# Side-chain replacements in a minibinder for a Haloarcula NUDIX hydrolase

Our target was a NUDIX hydrolase from Haloarcula.

Target sequence: MVSDGETREDVQDRLERLEQVYGAVTVNQTTYEVDDERYRRVATGSGREGAEVHVVVRNEADDVLVREGERGWTVPRGQIAGEETPEAAAKRIVRENVGVNCVIEDIDSAIITGYCNSDDPSAETVYQLVIVFAADVDEPPSTETDQVRWDAEPSVAGVESVR

Starting minibinder: SERREFVLPGPDGSSITIVRVGNKVTMTGTTPRLTINYFRADLSHPNAPERFRAAVELFADLAERNGIDADEFRRKVEEIKQ

The two are predicted to dock like this:
């Protein structure tokens, strides 16, 4: 079975729940017109997952926890799975990516990317949603490694990067 | 609830719209580059005042960058809070 990307209604439902929990949400939405080949890849391939979470984990020094990824240093990130809440997914992803526990403090933002099929105007726009959480480390990692570190200069592209 | 709306247009098709229905506030900034920034809040939520204030600064900066009257935007924000 092929899993589709999210509909406009699915994204709106997620945003409404975030607003209810956190009181407010700031959203950046960009919509692209893409050719049919790219549209189909988003609709049926890499974009078929529902929402993704990125987690900005800070310590007492306000440094950001990052890990080495394929495109450089990034914050922990991954997909919401099954029936878990976005917050539960965020905590799980931080544990999986970097091996620490965190406390979700706030939503930082939501990022929506829309894709319109320029070759087929009748096709529905498909969406990818990224929820960016702010979190505090629950206990500092006992080890920085070659692959996990605290970054004092939070201009790391991965903090704001969404593919 | 009564719906209130203010629209602050810019010279190049950009705009900022503020909408309130009851305690729900939305601010939407649209630019010519097909990028939309928006903020949604329930003003009855205890976290909303601080987040609304931060969003107002974000949207005031958006206004200035796009030739929208930021002082008028701030005045409309104060009106929508009433």
């Amino acid at each position: 079975m092929v899993s589709d990307g999210e509909t406009r209604e699915d994204v709106q439902d997620r945003l409404e729940r975030l607003e209810q929990v956190y009181g407010a949400v700031t959203v950046n939405q960009t919509t692209y017109e893409v050719d049919d080949e790219r549209y189909r890849r988003v609709a049926t391939g890499s974009g078929r997952e529902g929402a993704e979470v990125h987690v900005v984990v800070r310590n007492e020094a306000d440094d950001v926890l990052v890990r080495e990824g394929e495109r450089g240093w990034t914050v922990p990130r991954g997909q919401i799975a099954g029936e878990e809440t976005p917050e539960a997914a965020a905590k799980r992803i931080v544990r999986e990516n970097v091996g620490v526990n965190c406390v979700i403090e706030d939503i930082d933002s939501a990022i929506i990317t829309g894709y319109c099929n320029s070759d087929d105007p009748s096709a529905e726009t498909v969406y990818q949603l990224v929820i960016v959480f702010a979190a505090d480390v629950d206990e500092p990692p006992s080890t920085e490694t070659d692959q996990v570190r605290w970054d004092a200069e939070p201009s790391v592209a991965g903090v704001e990067s969404v593919r | 609830s009564e719906r209130r709306e203010f629209v602050l247009p810019g010279p190049d098709g950009s705009s900022i719209t503020i909408v309130r229905v009851g305690n729900k506030v939305t601010m939407t900034g649209t630019t010519p580059r097909l990028t939309i920034n928006y903020f949604r809040a329930d003003l009855s939520h205890p976290n909303a005042p601080e987040r609304f204030r931060a969003a107002v600064e974000l949207f005031a900066d958006l206004a200035e960058r796009n030739g929208i009257d930021a002082d008028e935007f701030r005045r409309k924000v104060e009106e929508i809070k009433q």

Every structure and binding outcome here was predicted by computation, and none was measured.

## Ala41Lys

Following Ala41Lys, our first candidate was predicted to bind much less tightly. The binder's Ala41, on its fourth strand, had rested against target Ala24. With lysine, no reliable bound arrangement emerged, perhaps because a long, charged side chain fitted poorly there.

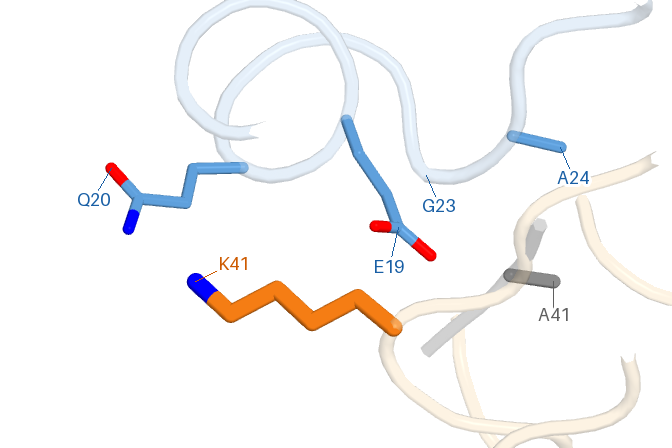
Ala41Lys near target Glu19, Gly23 and Ala24, with the old side chain gray, the new one orange and target residues blue. Only one of the repeated predictions is pictured each time, with dashes for its possible hydrogen bonds; only those that persist from model to model count as bonds in the text.

## Tyr38Arg + Ala41Arg

Per the model, Tyr38Arg + Ala41Arg probably impaired recognition severely. Binder Tyr38 had covered target Leu15 and Val27 and paired its backbone with Val27. Both replacements put charge where nonpolar contacts had been, a plausible reason why no convincing complex formed.

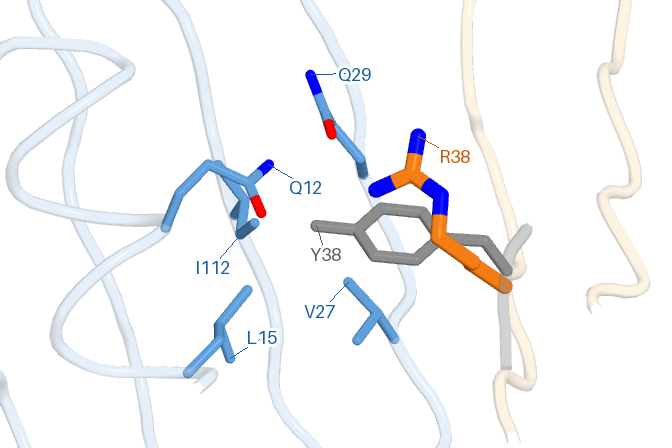
Tyr38Arg near target Leu15, Val27 and Ile112.

## His45Ala

Applied to the working design, still our starting sequence, His45Ala strongly disfavored predicted binding. This loop histidine had hydrogen-bonded to the backbone of target Val21 and lain against Tyr22 and Gly23. Alanine has neither the ring nor its polar atoms, which may explain why placement became uncertain.

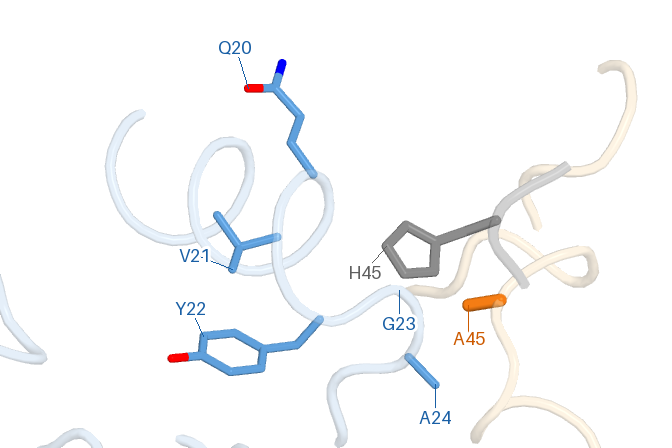
His45Ala near target Val21, Tyr22 and Gly23.

## Lys24Asn + Arg51Trp

With Lys24Asn + Arg51Trp, the candidate was expected to bind far more weakly. Binder Lys24, on the third strand, had formed a salt bridge with target Glu19. Arg51, on the binder's first helix, had formed another with target Asp106 and hydrogen-bonded to the backbone of Tyr22 and Ala24. Both positive charges went together, and no dependable complex remained to tell their effects apart.

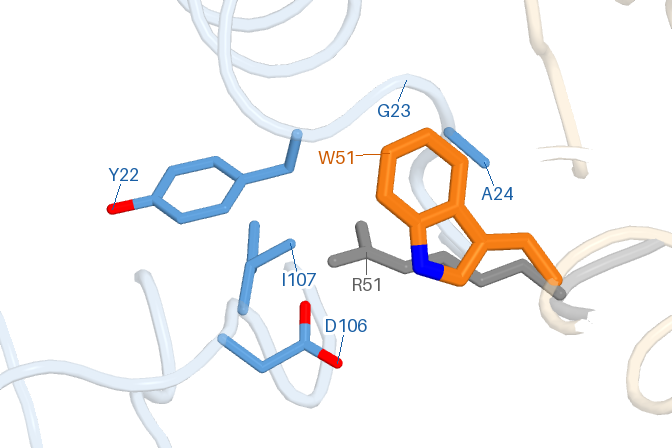
Arg51Trp near target Tyr22, Ala24 and Asp106, with the variant laid onto the earlier pose.

## Ala41Leu + Asp42Gly

The model suggested that Ala41Leu + Asp42Gly greatly impaired recognition. Binder Asp42 had made backbone hydrogen bonds with target Glu19 and Gly23. Glycine might have loosened that stretch, or leucine might have crowded target Ala24, but the new complex was too uncertain to say.

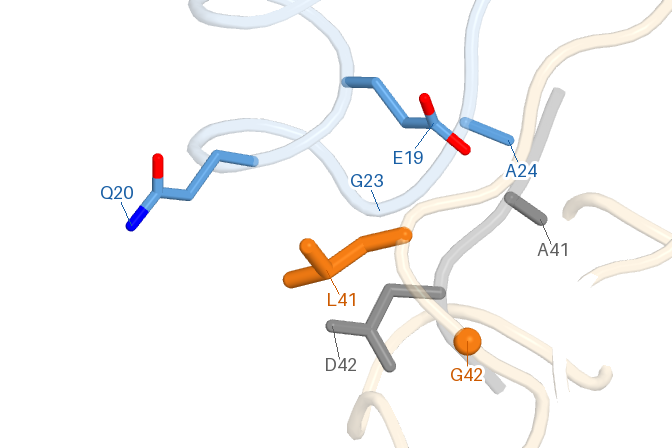
Ala41Leu + Asp42Gly near target Glu19, Gly23 and Ala24.

## Gly29Ser

In the working design, Gly29Ser favored predicted binding. Neither residue at this third-strand position touched the target steadily, although binder Phe39 gained contact with target Thr26. Serine is less flexible than glycine and may have steadied the binder's sheet. We carried this replacement forward.

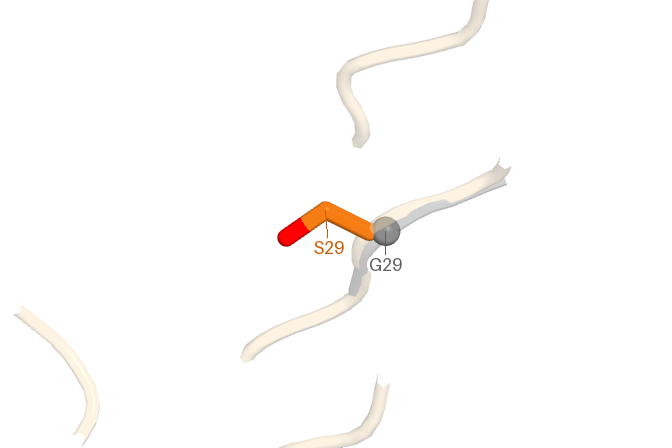
Gly29Ser, with no target residue close enough to draw.

## Asp42Gln + Asn47Phe

After Asp42Gln + Asn47Phe, the candidate was predicted to bind much less tightly than the new working design. Binder Asp42 had paired its backbone with target Gly23, while Asn47, on the first helix, had only grazed target Tyr22. No trustworthy arrangement emerged, and the old contacts did not explain why.

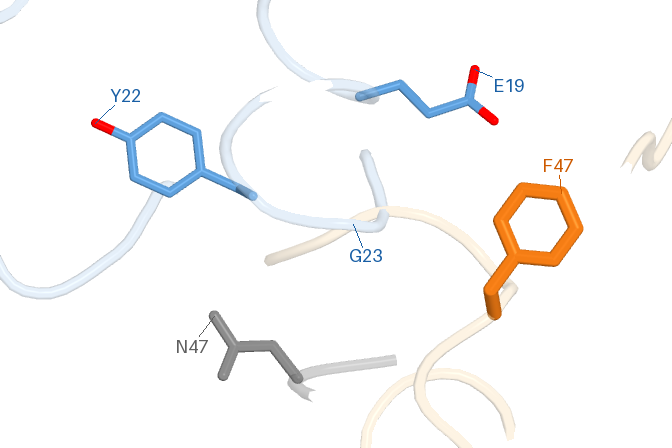
Asn47Phe near target Glu19, Tyr22 and Gly23, with the variant laid onto the earlier pose.

## Leu34Gly

According to the model, Leu34Gly probably left recognition intact. The binder's loop leucine had leaned on target Thr31 and shared a backbone hydrogen bond with it. Glycine merely brushed target Gln29 through Thr31, and binder Phe39 lost Thr26, so these contacts seemed dispensable. We kept leucine.

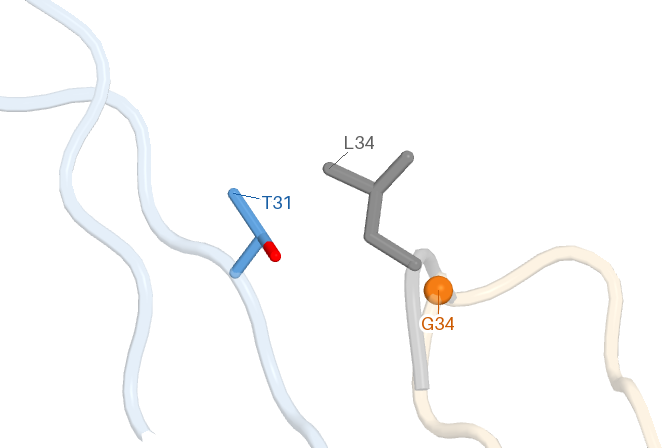
Leu34Gly near target Thr31.

## Leu34Phe

Applied to the working design, Leu34Phe was roughly neutral for predicted binding. Phenylalanine retained the backbone bond to target Thr31 but not the packing. With both a ring and no side chain tolerated, size apparently mattered little here. Leucine again stayed.

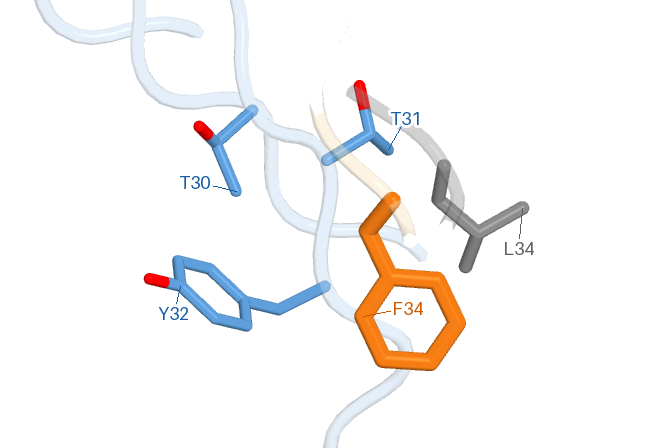
Leu34Phe near target Thr30, Thr31 and Tyr32.

## Asn37Ser + Arg40Asn

Following Asn37Ser + Arg40Asn, both on the fourth strand, computed binding was far weaker. Serine preserved the hydrogen bond to target Asn28. Asparagine at binder position 40 kept the backbone pairing with target Val25 but lost arginine's salt bridge to Glu19, and binder Thr35 lost its bond to target Thr30. The missing charge was a likely contributor, though it was not tested alone.

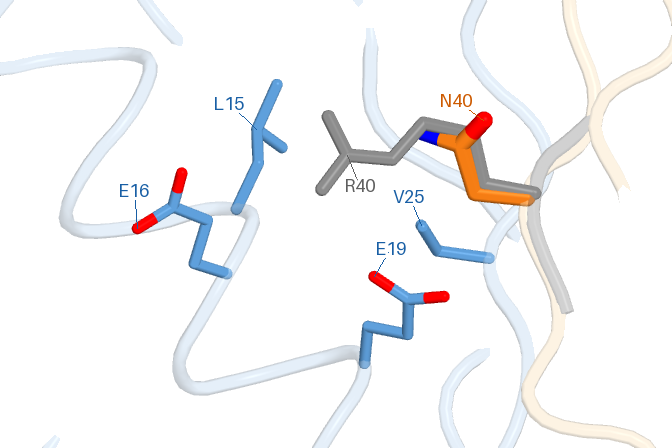
Arg40Asn near target Leu15, Glu16, Glu19 and Val25.

## Arg51Lys + Asp61Phe

Per the model, Arg51Lys + Asp61Phe probably enhanced recognition. Lysine maintained arginine's salt bridge to target Asp106 and its contact with Ala24, and added a hydrogen bond to the Tyr22 backbone. Binder Asp42 regained a backbone bond to target Glu19, while binder Phe39 lost Thr26. Position 61, along the same binder helix, had no lasting target contact before or after. We could credit neither replacement separately, and both entered the working design.

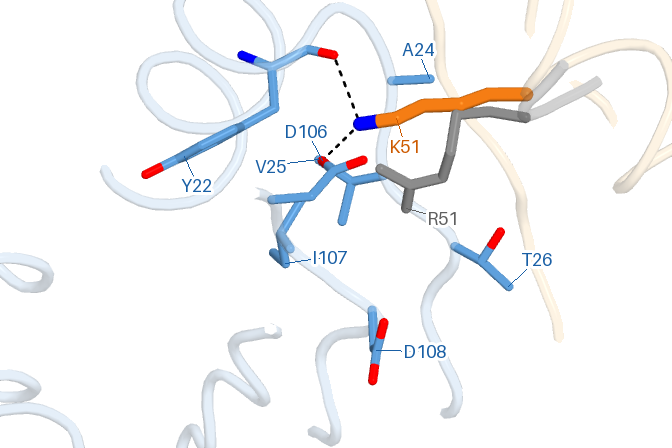
Arg51Lys near target Tyr22, Ala24 and Asp106.

## Lys24Arg + Tyr38Leu

Introduced into that working design, Lys24Arg + Tyr38Leu heavily disfavored predicted binding. Despite retaining the charge, binder Arg24 lost the bridge to target Glu19. The binder shifted, and its Leu38 only skimmed target Thr31, rather than covering Leu15 and Val27. Hydrogen bonds to target Gln12, Thr30 and Thr31 also disappeared.

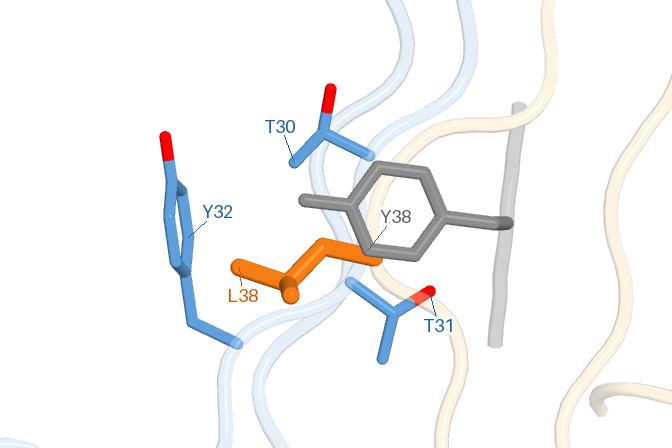
Tyr38Leu near target Thr30, Thr31 and Tyr32, with the old binder laid onto the new pose.

## Lys24Arg + Arg40Gln

With Lys24Arg + Arg40Gln, the candidate was expected to bind much less tightly. In the working design, Arg40 had bridged to target Glu16 and Glu19, hydrogen-bonded to Gln12 and lain against Leu15. Now the binder sat differently, and neither new residue held a steady contact. Neutral glutamine was presumably a poor partner for that acidic helix.

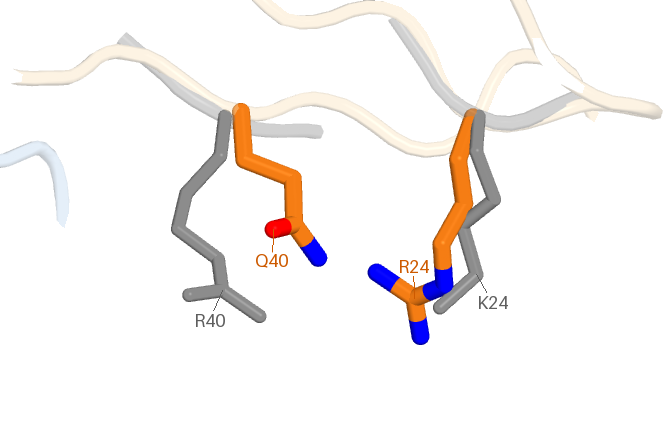
Lys24Arg + Arg40Gln, with the old binder laid onto the new pose and no target residue close enough to draw.

## Tyr38Leu + Asp42Asn

The model indicated that Tyr38Leu + Asp42Asn probably preserved recognition. Leucine lost target Leu15 but kept both packing and backbone pairing with Val27. Asparagine retained the backbone bonds to target Glu19 and Gly23 and also nestled against Glu19, while binder Lys24 gained a bridge to target Glu16. Leucine's acceptance here cast suspicion on Lys24Arg in their earlier pairing, although Asn42 might have compensated. The working design stayed unchanged.

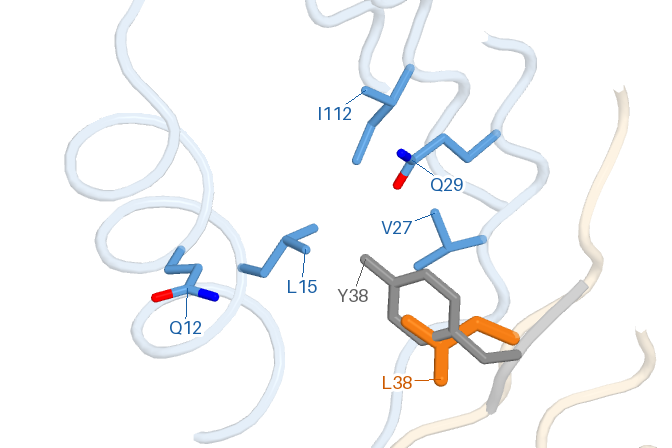
Tyr38Leu near target Leu15, Val27 and Ile112.

## Lys24Met + Ile36Ala

Applied to the working design, Lys24Met + Ile36Ala sharply disfavored predicted binding. Alanine kept the fourth strand's backbone bond to target Gln29, but uncharged methionine hardly reached target Glu19. Binder Arg40 also lost target Gln12 and Leu15, suggesting that Lys24 might have helped hold its neighbor in place.

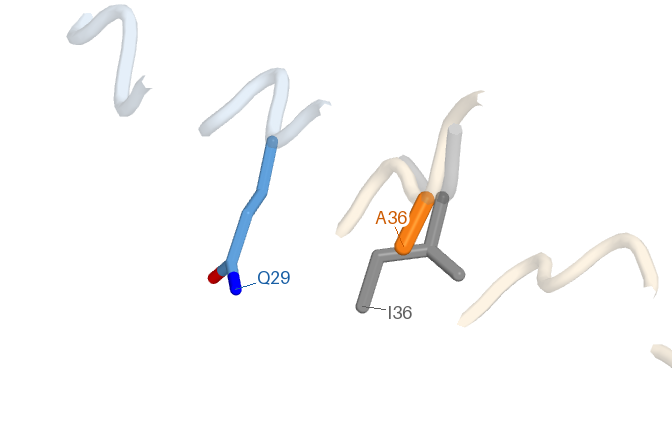
Ile36Ala near target Gln29.

## Thr35Val + Arg40Ser

Following Thr35Val + Arg40Ser, predicted binding was far weaker. Binder Thr35 had hydrogen-bonded to target Thr30. In a different binding arrangement, valine instead paired its backbone with target Val27 and Gln29 and touched Asn28, while binder Ser40 just grazed target Glu33. Losing the hydroxyl, the arginine or both may have let the strand slip.

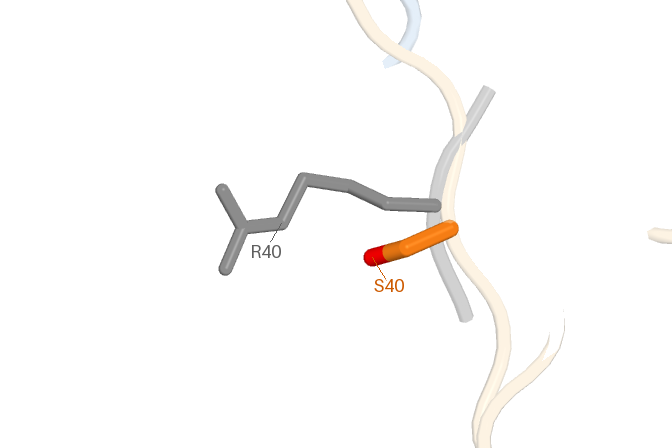
Arg40Ser, with the old binder laid onto the new pose and no target residue close enough to draw.

## Arg40Glu + His45Tyr

Per the model, Arg40Glu + His45Tyr probably damaged recognition badly. The binder lay differently, with its Glu40 scarcely meeting target Glu33 and its Tyr45 lacking histidine's hold on target Val21 through Gly23. Repulsion from target Glu16 and Glu19 was a plausible cause, though tyrosine could also have contributed.

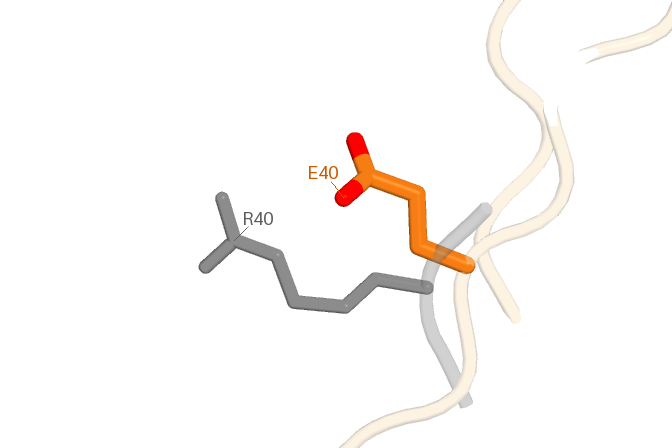
Arg40Glu, with the old binder laid onto the new pose and no target residue close enough to draw.

## Lys24Met + Asp42Ser

In the working design, Lys24Met + Asp42Ser strongly disfavored predicted binding. Methionine lay against target Glu19 without a salt bridge, and serine kept the backbone bond to Glu19 but lost the one to Gly23. Binder Arg40 lost its interactions with target Gln12, Leu15 and Glu19, again hinting that it depended on Lys24.

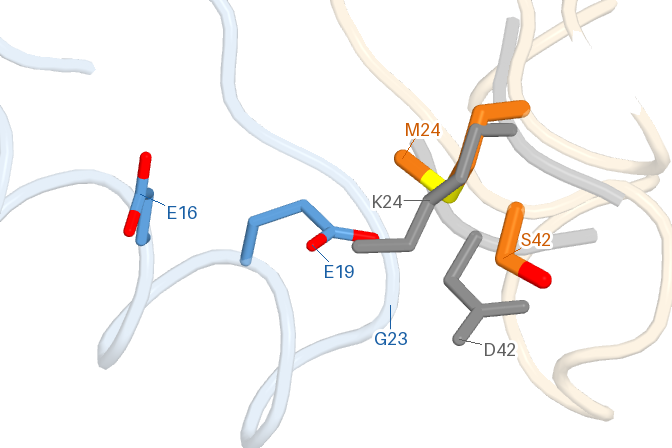
Lys24Met + Asp42Ser near target Glu16, Glu19 and Gly23.

## What the predictions favored

The best design carried Gly29Ser + Arg51Lys + Asp61Phe. It had a confidently modelled interface and was predicted to bind far better than the start.

Final sequence: SERREFVLPGPDGSSITIVRVGNKVTMTSTTPRLTINYFRADLSHPNAPEKFRAAVELFAFLAERNGIDADEFRRKVEEIKQ

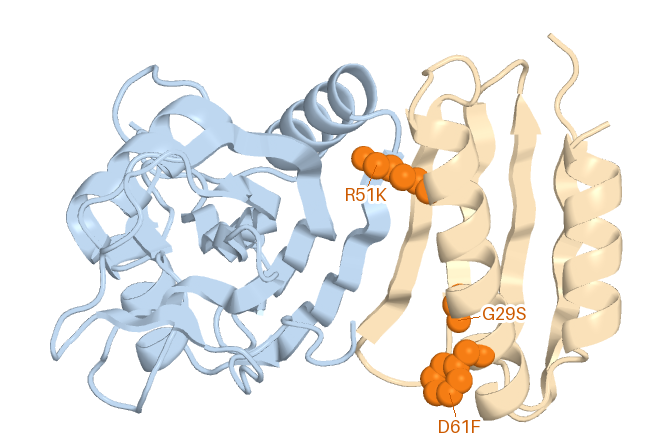
The final complex, with the target pale blue, the binder pale orange and the side chains that differ from the start as orange spheres.

So what did this target want? The predictions favored a binder strand paired along target Gly23 through Thr31, with polar Thr35 and Asn37 meeting target Thr30 and Asn28. On that strand, they favored small Ala41 against target Ala24 and a hydrophobic face at position 38 over target Val27. Around it, they favored binder Lys24 and Arg40 facing the acidic helix, His45 against target Val21 through Gly23, and a positive residue at position 51 reaching target Asp106. Binder position 34 was forgiving, position 42 accepted asparagine alongside Leu38, and Ser29 appeared to help indirectly.

The predictions argued against enlarging binder Ala41, trimming His45, or replacing Lys24 or Arg40. Those last two were only ever changed alongside another residue, but every such candidate was computed to bind far worse, even when arginine preserved the charge at position 24.